# An antibody Fv against a Fusobacterium glutaredoxin domain-containing protein

Target sequence: MIKVYGKENCSKCTSLKGILTNRNIEFEYIEDVKTLMIVASKARIMSAPVIEYNDTVYSMEAFLKVI

Starting Fv sequence: VH: QVQLVQSGAEVKKPGSSVKVSCKASGGTFSNYAVNWVRQAPGQGLEWMGGIMPINGSTNYAQKFQGRVTITADKSTSTAYMELSSLRSEDTAVYYCARTSDDDARFFPGMDVWGQGTTVTVSS VL: QSVLTQPPSASGTPGQRVTISCSGSSSNIGGFYVNWYQQLPGTAPKLLIYDNNKRPSGVPDRFSGSKSGTSASLAISGLQSEDEADYYCAAWDSSPLSWVFGGGIKLTVL

Computed backbone of the complex, before any changes:
């Protein structure tokens, strides 16, 4: 399962949702700033969205390379 | 430009609470994190916590967990910090500060600061 | 006691270059951007450097920042009397989840 951690007013979050939907890729979208901050901080990722896939945490740019 | 204007100085007794306001003008409020940073006399800066006004989500420094409550009112573009069970060591200048608006980035610097609110705790 | 370590003071004469250090750990400076704040006497802090080495509009280019590993530096070239202030480094810390500051350094211009 792909988990996308996003926030409100996030253009990259909207873009990623669009990309995944257009490719018929199933994902869970989680919009909880506390959870996003925790996941991002531990992975040392400094921007939204943050993606968890196969027990790995990705930036958007890194995630798009593996899908 | 965005300005942060804080409420006036307060003199408080030990054991009481103080609530400091921080009003934003000249820009949108809801997309910024608002942080509270205090500075005791002759001391350095100490982060207390912050809020994302868009959804009310808060994060508190461990030291202040249980004593601090940070809230925001989007309709008035105002954030509030309430510190309870005051002690003399809580005597400080309390600042609100905004992080820059980057719709993707999490940890930007605090680019706009309020003027500070002096809180004196004495018996 | 601050999480980030700065010397308590520094001094220089007009025209000199001064470097101000800041030391942290892998959970803060090692993983996140460093910001620097200038605080003139009796005033609120002002953002001086963000994202390790970038200057906000209105900050002269004689102020520069750098970061290496878990340490950061602020350099001030062409030192001027109005640079006399307190300087704080800051970073996000992932353990615990908080902003952390250096203890501040008082810069005196002689």
């Amino acid at each position: 399962m792909i988990k996308v951690y996003g926030k409100e007013n996030c253009s990259k979050c909207t873009s990623l949702k669009g990309i995944l939907t257009n490719r018929n890729i199933e994902f869970e979208y989680i919009e909880d700033v506390k959870t996003l901050m925790i996941v991002a901080s531990k992975a040392r990722i400094m921007s939204a969205p943050v993606i968890e896939y196969n027990d790995t945490v990705y930036s958007m740019e890194a995630f798009l390379k593996v899908i | 430009q965005v300005q942060l204007v804080q409420s006036g100085a307060e003199v408080k007794k030990p054991g009481s609470s103080v609530k400091v306001s921080c009003k934003a003008s000249g820009g949108t409020f809801s997309n910024y994190a608002v942080n509270w940073v205090r500075q005791a006399p002759g001391q350095g800066l100490e982060w207390m916590g912050g809020i994302m006004p868009i959804n009310g989500s808060t994060n508190y420094a461990q030291k202040f967990q249980g004593r601090v409550t940070i809230t925001a009112d989007k309709s008035t573009s105002t954030a509030y910090m309430e510190l309870s069970s005051l002690r003399s060591e809580d005597t400080a200048v309390y600042y609100c500060a905004r992080t820059s608006d980057d719709d993707a980035r999490f940890f930007p610097g605090m680019d706009v600061w309020g003027q500070g609110t002096t809180v004196t705790v004495s018996s | 006691q601050s999480v980030l370590t700065q010397p308590p003071s520094a001094s220089g004469t007009p025209g000199q270059r001064v470097t101000i250090s800041c030391s942290g750990s892998s959970s803060n400076i090692g993983g996140f951007y460093v910001n620097w704040y200038q605080q003139l006497p009796g005033t609120a802090p002002k953002l001086l450097i963000y994202d390790n080495n970038k200057r906000p509009s209105g900050v002269p280019d004689r102020f520069s920042g750098s970061k290496s590993g878990t340490s950061a530096s602020l350099a001030i070239s062409g030192l001027q009397s109005e640079d006399e202030a307190d300087y704080y480094c800051a970073a996000w810390d992932s353990s615990p989840l908080s902003w952390v500051f250096g203890g501040g350094i008082k810069l005196t211009v002689l």

The site on this glutaredoxin domain-containing protein spans the stretch from Lys7 to Ser11, a helix bearing Val33, Lys34, Leu36, Met37, Ile38, Ala40 and Ser41, and the loop from Arg44 to Ala48, with Asp32 and Val50 nearby. Binder residues are marked HC (heavy chain) or LC (light chain), and unmarked residues belong to the target. Numbering runs sequentially along each chain.

Every outcome here comes from evaluating the interface of a predicted structure, so nothing is measured. Each mutant is compared with the parent, the best design so far.

## The light-chain loops and CDR-H2

Mutant 1 is LC p.Ser27Trp + LC p.Phe32Ser + LC p.Leu97Met. In the parent, LC Phe32 rests against Ser41 and Arg44, LC Ser27 grazes Arg44, and LC Leu97 just reaches Ile38 and Ser41. Computed binding goes down. The mutant cannot be placed reliably on the target, so its contacts are unknown. Loss of the aromatic ring is a plausible cause, though any of the changes could contribute.

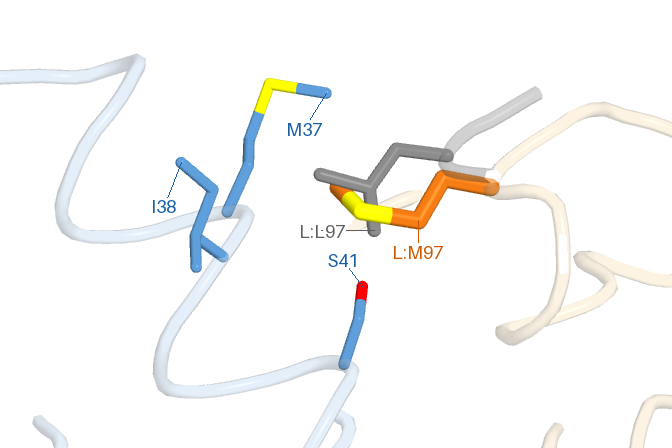
LC p.Leu97Met beside Met37, Ile38 and Ser41, with the old side chain in gray, the new one in orange and target residues in blue. Each close-up shows one of several predicted models, with close polar atoms joined by dashes; the text counts only contacts that most of the models share.

Mutant 2 combines HC p.Ile54Lys + HC p.Asn55Met + LC p.Ser26Asp. HC Ile54 lies against Glu8, HC Asn55 skims Glu8 and Val33, and the LC Ser26 backbone hydrogen-bonds to Arg44. The set is predicted to be neutral and is not kept. HC Lys54 adds a salt bridge to Glu8, HC Met55 settles on Val33, and LC Asp26 retains the backbone bond. The added contacts bring no net gain, perhaps because an exposed salt bridge barely repays the cost of displacing water.

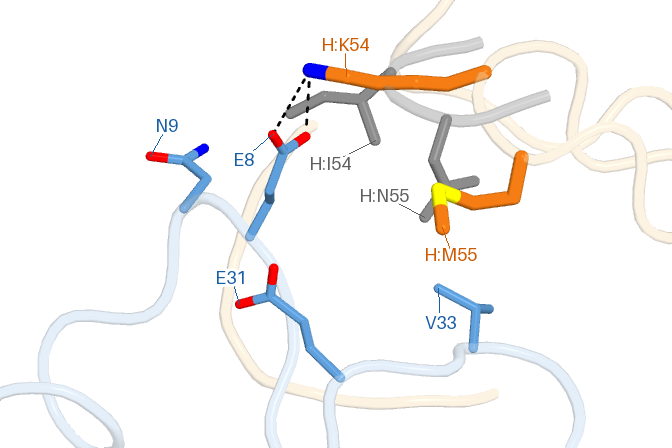
HC p.Ile54Lys + HC p.Asn55Met with target Glu8, Asn9, Glu31 and Val33.

Mutant 3 carries only LC p.Tyr33Thr, replacing a CDR-L1 ring that leans on Met46. Computed binding holds level, and the parent stays. LC Thr33 still contacts Met46, which suggests that a small side chain suffices here.

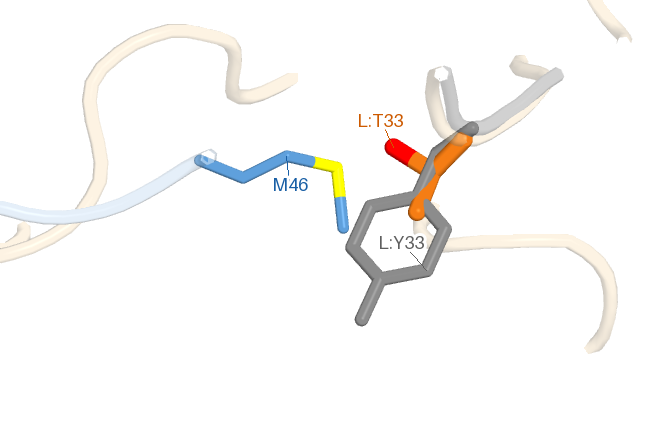
LC p.Tyr33Thr next to target Met46.

Mutant 4 is HC p.Ser57Tyr + LC p.Gly31Gln. Both original residues make glancing contacts, HC Ser57 with Lys34 and LC Gly31 with Arg44 and Met46. The pair is predicted to be deleterious, and no dependable model of the complex emerges. Either larger side chain might crowd the edge of the interface.

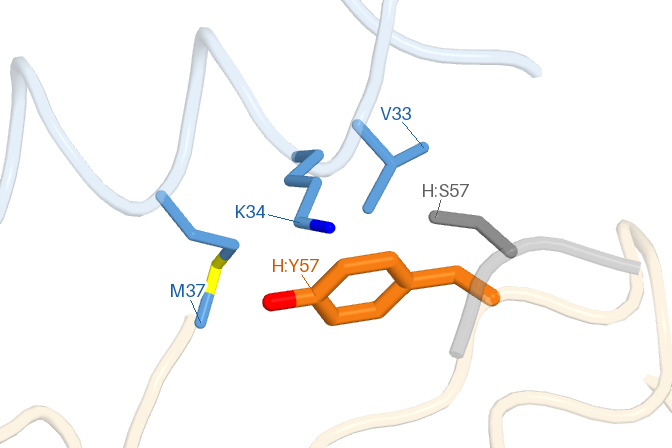
HC p.Ser57Tyr near target Val33, Lys34 and Met37.

Mutant 5 makes the single change LC p.Phe32Glu, at the ring covering Ser41 and Arg44. Computed binding goes down, and the binding mode becomes uncertain. Glutamate could in principle pair with Arg44, but this spot appears to prefer a broad, nonpolar face to a complementary charge.

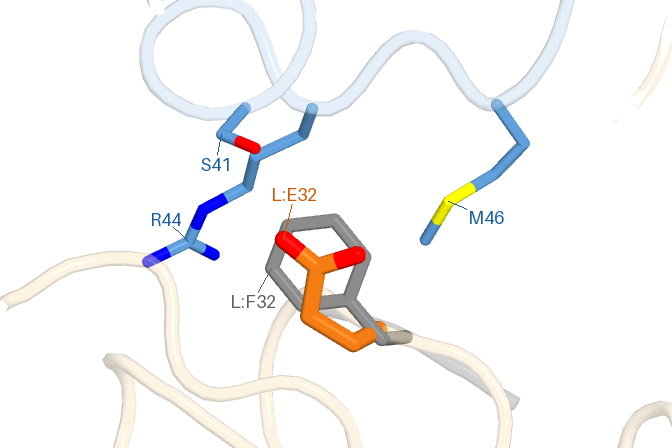
LC p.Phe32Glu with target Ser41, Arg44 and Met46.

## CDR-H3 and the surrounding loops

Mutant 6 joins HC p.Ile54Lys + HC p.Arg105Met + LC p.Phe32Thr. HC Ile54 contacts Glu8, HC Arg105 brushes Met46 and Ser47, and LC Phe32 sits on Ser41 and Arg44. The combination is predicted to be deleterious, with no trustworthy placement. Since HC Lys54 is tolerated in mutant 2, and replacing LC Phe32 alone is costly in mutant 5, the lost ring is the leading suspect.

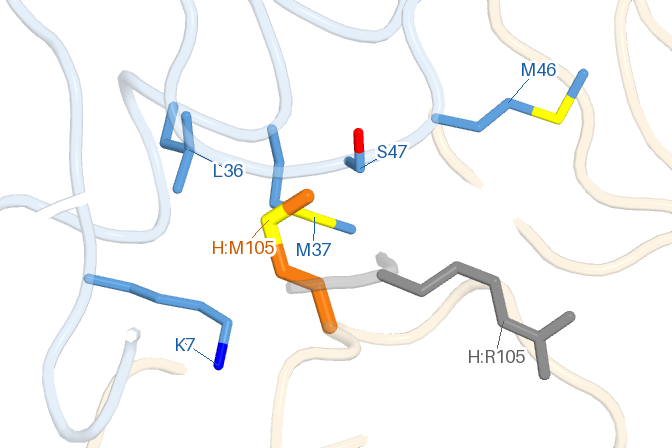
HC p.Arg105Met, laid onto the parent's pose, with target Lys7, Leu36, Met37, Met46 and Ser47.

Mutant 7 is HC p.Ser57Asp + HC p.Phe106Tyr + LC p.Ser26Gly. HC Phe106 fills a pocket lined by Leu36, Met37, Ala40, Ile45, Met46, Ser47, Ala48 and Val50, and bonds backbone to backbone with Met46. HC Ser57 grazes Lys34, while the LC Ser26 backbone bonds to Arg44. Computed binding goes down, leaving the new contacts unresolved. Burying a hydroxyl in this largely nonpolar pocket could be the problem.

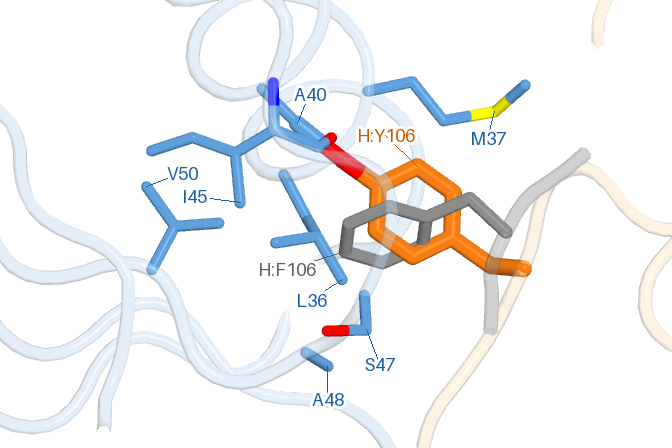
HC p.Phe106Tyr among target Leu36, Met37, Ala40, Ile45, Ser47, Ala48 and Val50.

Mutant 8 carries HC p.Ile54Tyr + HC p.Phe106Tyr + LC p.Ser27Tyr. The original residues respectively lie on Glu8, occupy the pocket and skim Arg44. This set is predicted to be deleterious and gives no reliable complex. It shares HC Tyr106 with mutant 7, supporting the idea that the pocket resists extra length or polarity, although neither mutant isolates that change.

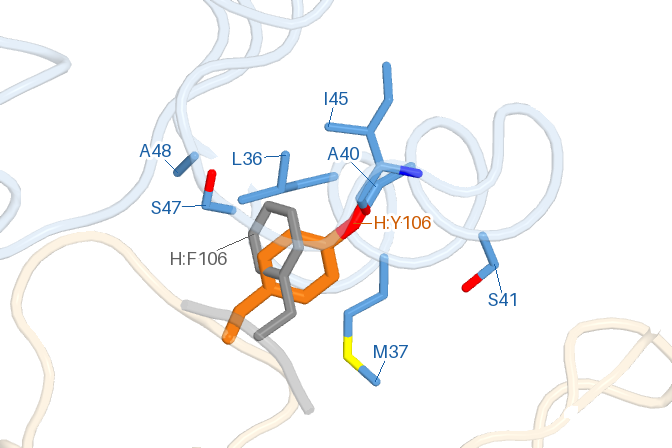
HC p.Phe106Tyr with target Leu36, Met37, Ala40, Ser41, Ile45, Ser47 and Ala48.

Mutant 9 is HC p.Asn31Thr + HC p.Ala104Phe + LC p.Ser98His. HC Asn31 in CDR-H1 touches and hydrogen-bonds to Asn9, HC Ala104 pairs its backbone with that of Ala48, and LC Ser98 has no lasting target contact. Computed binding is essentially unchanged, so the parent remains. HC Thr31 loses the Asn9 bond, HC Phe104 keeps its backbone pairing and reaches Lys12, and LC His98 stays unengaged. Elsewhere, the HC Thr58 backbone bonds to Lys34 and LC Phe32 meets Met46. Gains and losses may cancel.

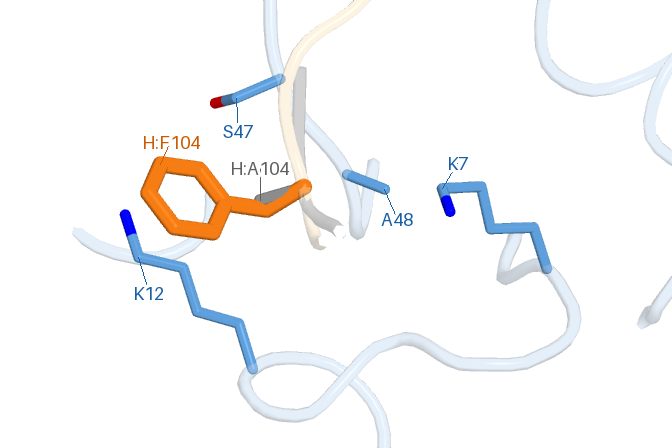
HC p.Ala104Phe near target Lys7, Lys12, Ser47 and Ala48.

## Along the target helix and the Arg44 loop

Mutant 10 pairs HC p.Ser57Thr + LC p.Gly31Gln. HC Ser57 lightly touches Lys34, as LC Gly31 does Arg44 and Met46. Computed binding goes down, and the complex is poorly defined. LC Gln31 recurs from mutant 4, now with a much milder partner change, so CDR-L1 may need glycine's small size or backbone freedom. A need for serine at HC position 57 is also possible.

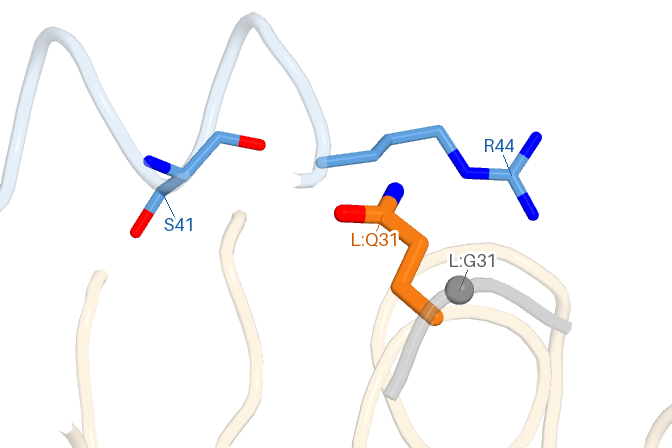
LC p.Gly31Gln beside target Ser41 and Arg44.

Mutant 11 is HC p.Thr58Asp + LC p.Trp92Gln. HC Thr58 only brushes Lys34, whereas LC Trp92 in CDR-L3 presses on Met37 and hydrogen-bonds to Ser41. The changes are predicted to be deleterious, and no clear binding mode remains. Glutamine can donate a hydrogen bond but lacks the indole's wide surface, which may matter against methionine. The aspartate's share is unknown.

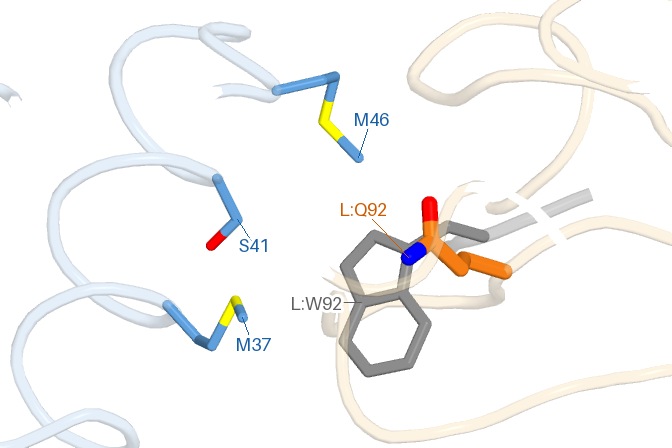
LC p.Trp92Gln with target Met37, Ser41 and Met46.

Mutant 12 combines LC p.Phe32Tyr + LC p.Ser94Gly + LC p.Pro96Arg. LC Phe32 contacts Ser41 and Arg44, LC Ser94 abuts Ser41, and LC Pro96 has no consistent target partner. Computed binding goes down, with a model too uncertain to show contacts. The added hydroxyl may fit poorly, or gaining glycine while losing proline may loosen CDR-L3.

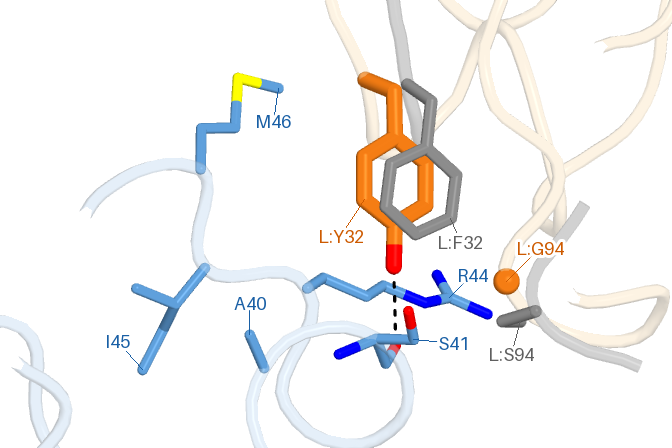
LC p.Phe32Tyr + LC p.Ser94Gly near target Ala40, Ser41, Arg44, Ile45 and Met46.

Mutant 13 carries only HC p.Met52Phe, at a CDR-H2 residue that scarcely reaches Val33. Computed binding goes up, and this mutant becomes the parent. HC Phe52 lies against Val33 and Met37, which are a helical turn apart, and LC Phe32 gains contact with Met46. The rigid ring probably covers this hydrophobic patch more fully than flexible methionine does.

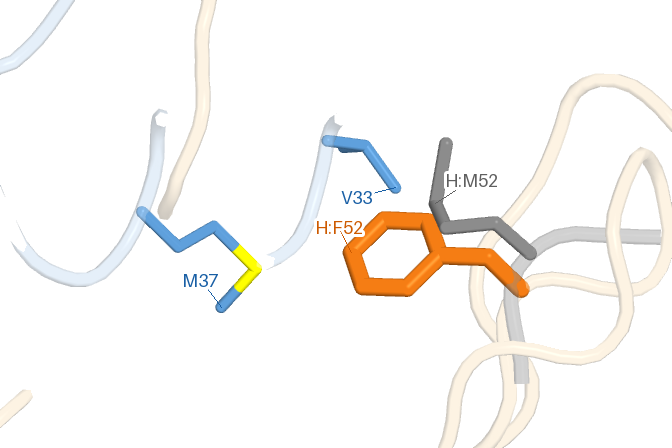
HC p.Met52Phe beside target Val33 and Met37.

## CDR-H3, the pocket and the Lys7 loop

Mutant 14 is HC p.Arg105Glu + HC p.Phe106Ile. In the current parent, HC Arg105 skims Met46 and Ser47, while HC Phe106 contacts Leu36, Ala40, Met46, Ser47, Ala48 and Val50. Computed binding goes up sharply, and both changes are carried forward.

HC Ile106 preserves the backbone bond to Met46 and picks up Met37, though it no longer reaches Val50. HC Glu105 only grazes Lys7 and Met46. Nearby, the HC Asp102 backbone bonds to Lys7 and HC Phe107 meets Ala40. A compact nonpolar side chain may seat the loop better, consistent with the tyrosine results, and the charge reversal may suit the surroundings of Lys7. The two contributions cannot be separated.

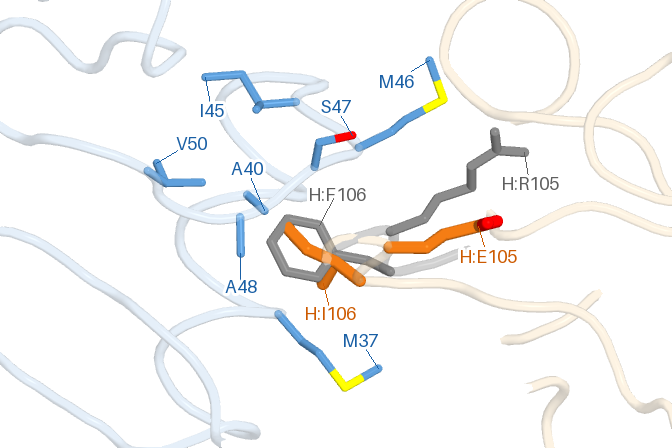
HC p.Arg105Glu + HC p.Phe106Ile with target Met37, Ala40, Ile45 to Ala48, and Val50.

Mutant 15 joins HC p.Asn55Asp + HC p.Ala104Gly + HC p.Gly109Pro. HC Asn55 brushes Asp32 and Val33, HC Ala104 bonds to the Ala48 backbone, and HC Gly109 makes no persistent target contact. The set is predicted to be beneficial and is kept.

HC Gly104 now pairs with the backbones of both Asn9 and Ala48. Lys7 gains a salt bridge to HC Asp101 and contact with HC Tyr32, but loses its bond to the HC Asp103 backbone. HC Ser57 settles against Lys34. Glycine may allow a closer approach while HC Pro109, still off the target, stiffens the loop. HC Asp55 sits near the like-charged Asp32, so it may be merely tolerated.

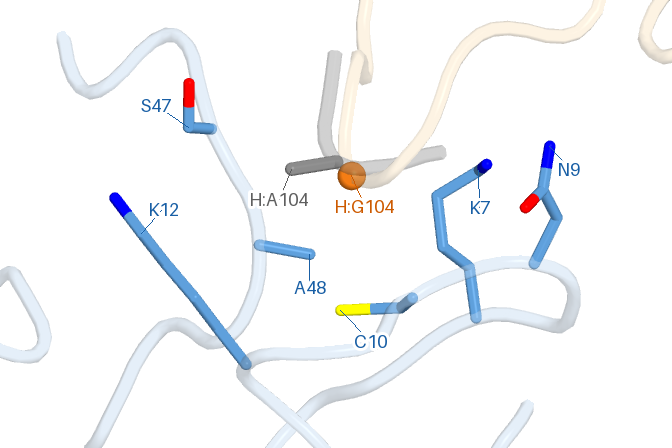
HC p.Ala104Gly among target Lys7, Asn9, Cys10, Lys12, Ser47 and Ala48.

## The whole interface

Mutant 15 is the best design overall, with computed binding far above the start and a confidently predicted interface. It carries HC p.Met52Phe + HC p.Asn55Asp + HC p.Ala104Gly + HC p.Arg105Glu + HC p.Phe106Ile + HC p.Gly109Pro.

Final Fv sequence: VH: QVQLVQSGAEVKKPGSSVKVSCKASGGTFSNYAVNWVRQAPGQGLEWMGGIFPIDGSTNYAQKFQGRVTITADKSTSTAYMELSSLRSEDTAVYYCARTSDDDGEIFPPMDVWGQGTTVTVSS VL: QSVLTQPPSASGTPGQRVTISCSGSSSNIGGFYVNWYQQLPGTAPKLLIYDNNKRPSGVPDRFSGSKSGTSASLAISGLQSEDEADYYCAAWDSSPLSWVFGGGIKLTVL

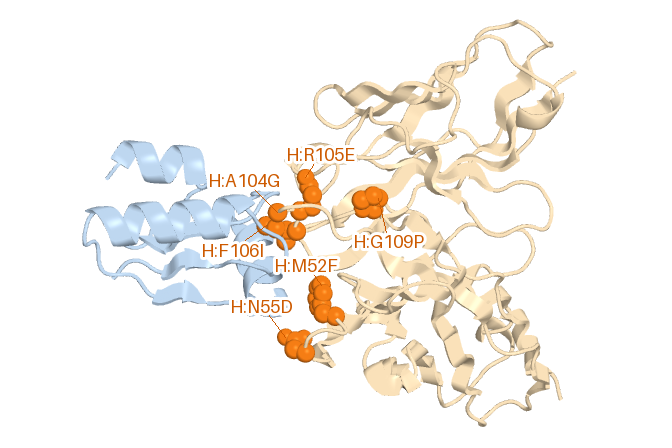
The whole final complex, with the target in pale blue, the binder in pale orange and side chains that differ from the start as orange spheres.

The predictions favor a hydrophobic center: a compact nonpolar residue at HC position 106 in the pocket between helix and loop, a ring at HC position 52 over Val33 and Met37, and HC Phe107 and LC Trp92 against Met37. Around it, they favor an acidic CDR-H3 near Lys7, with backbone bonds to Asn9, Met46 and Ala48, and LC Phe32 across Ser41 and Arg44.

They argue against replacing LC Phe32 and, less directly, against tyrosine in the pocket, glutamine in place of LC Gly31, and disturbing CDR-L3. An added contact at the rim does not by itself guarantee better predicted binding.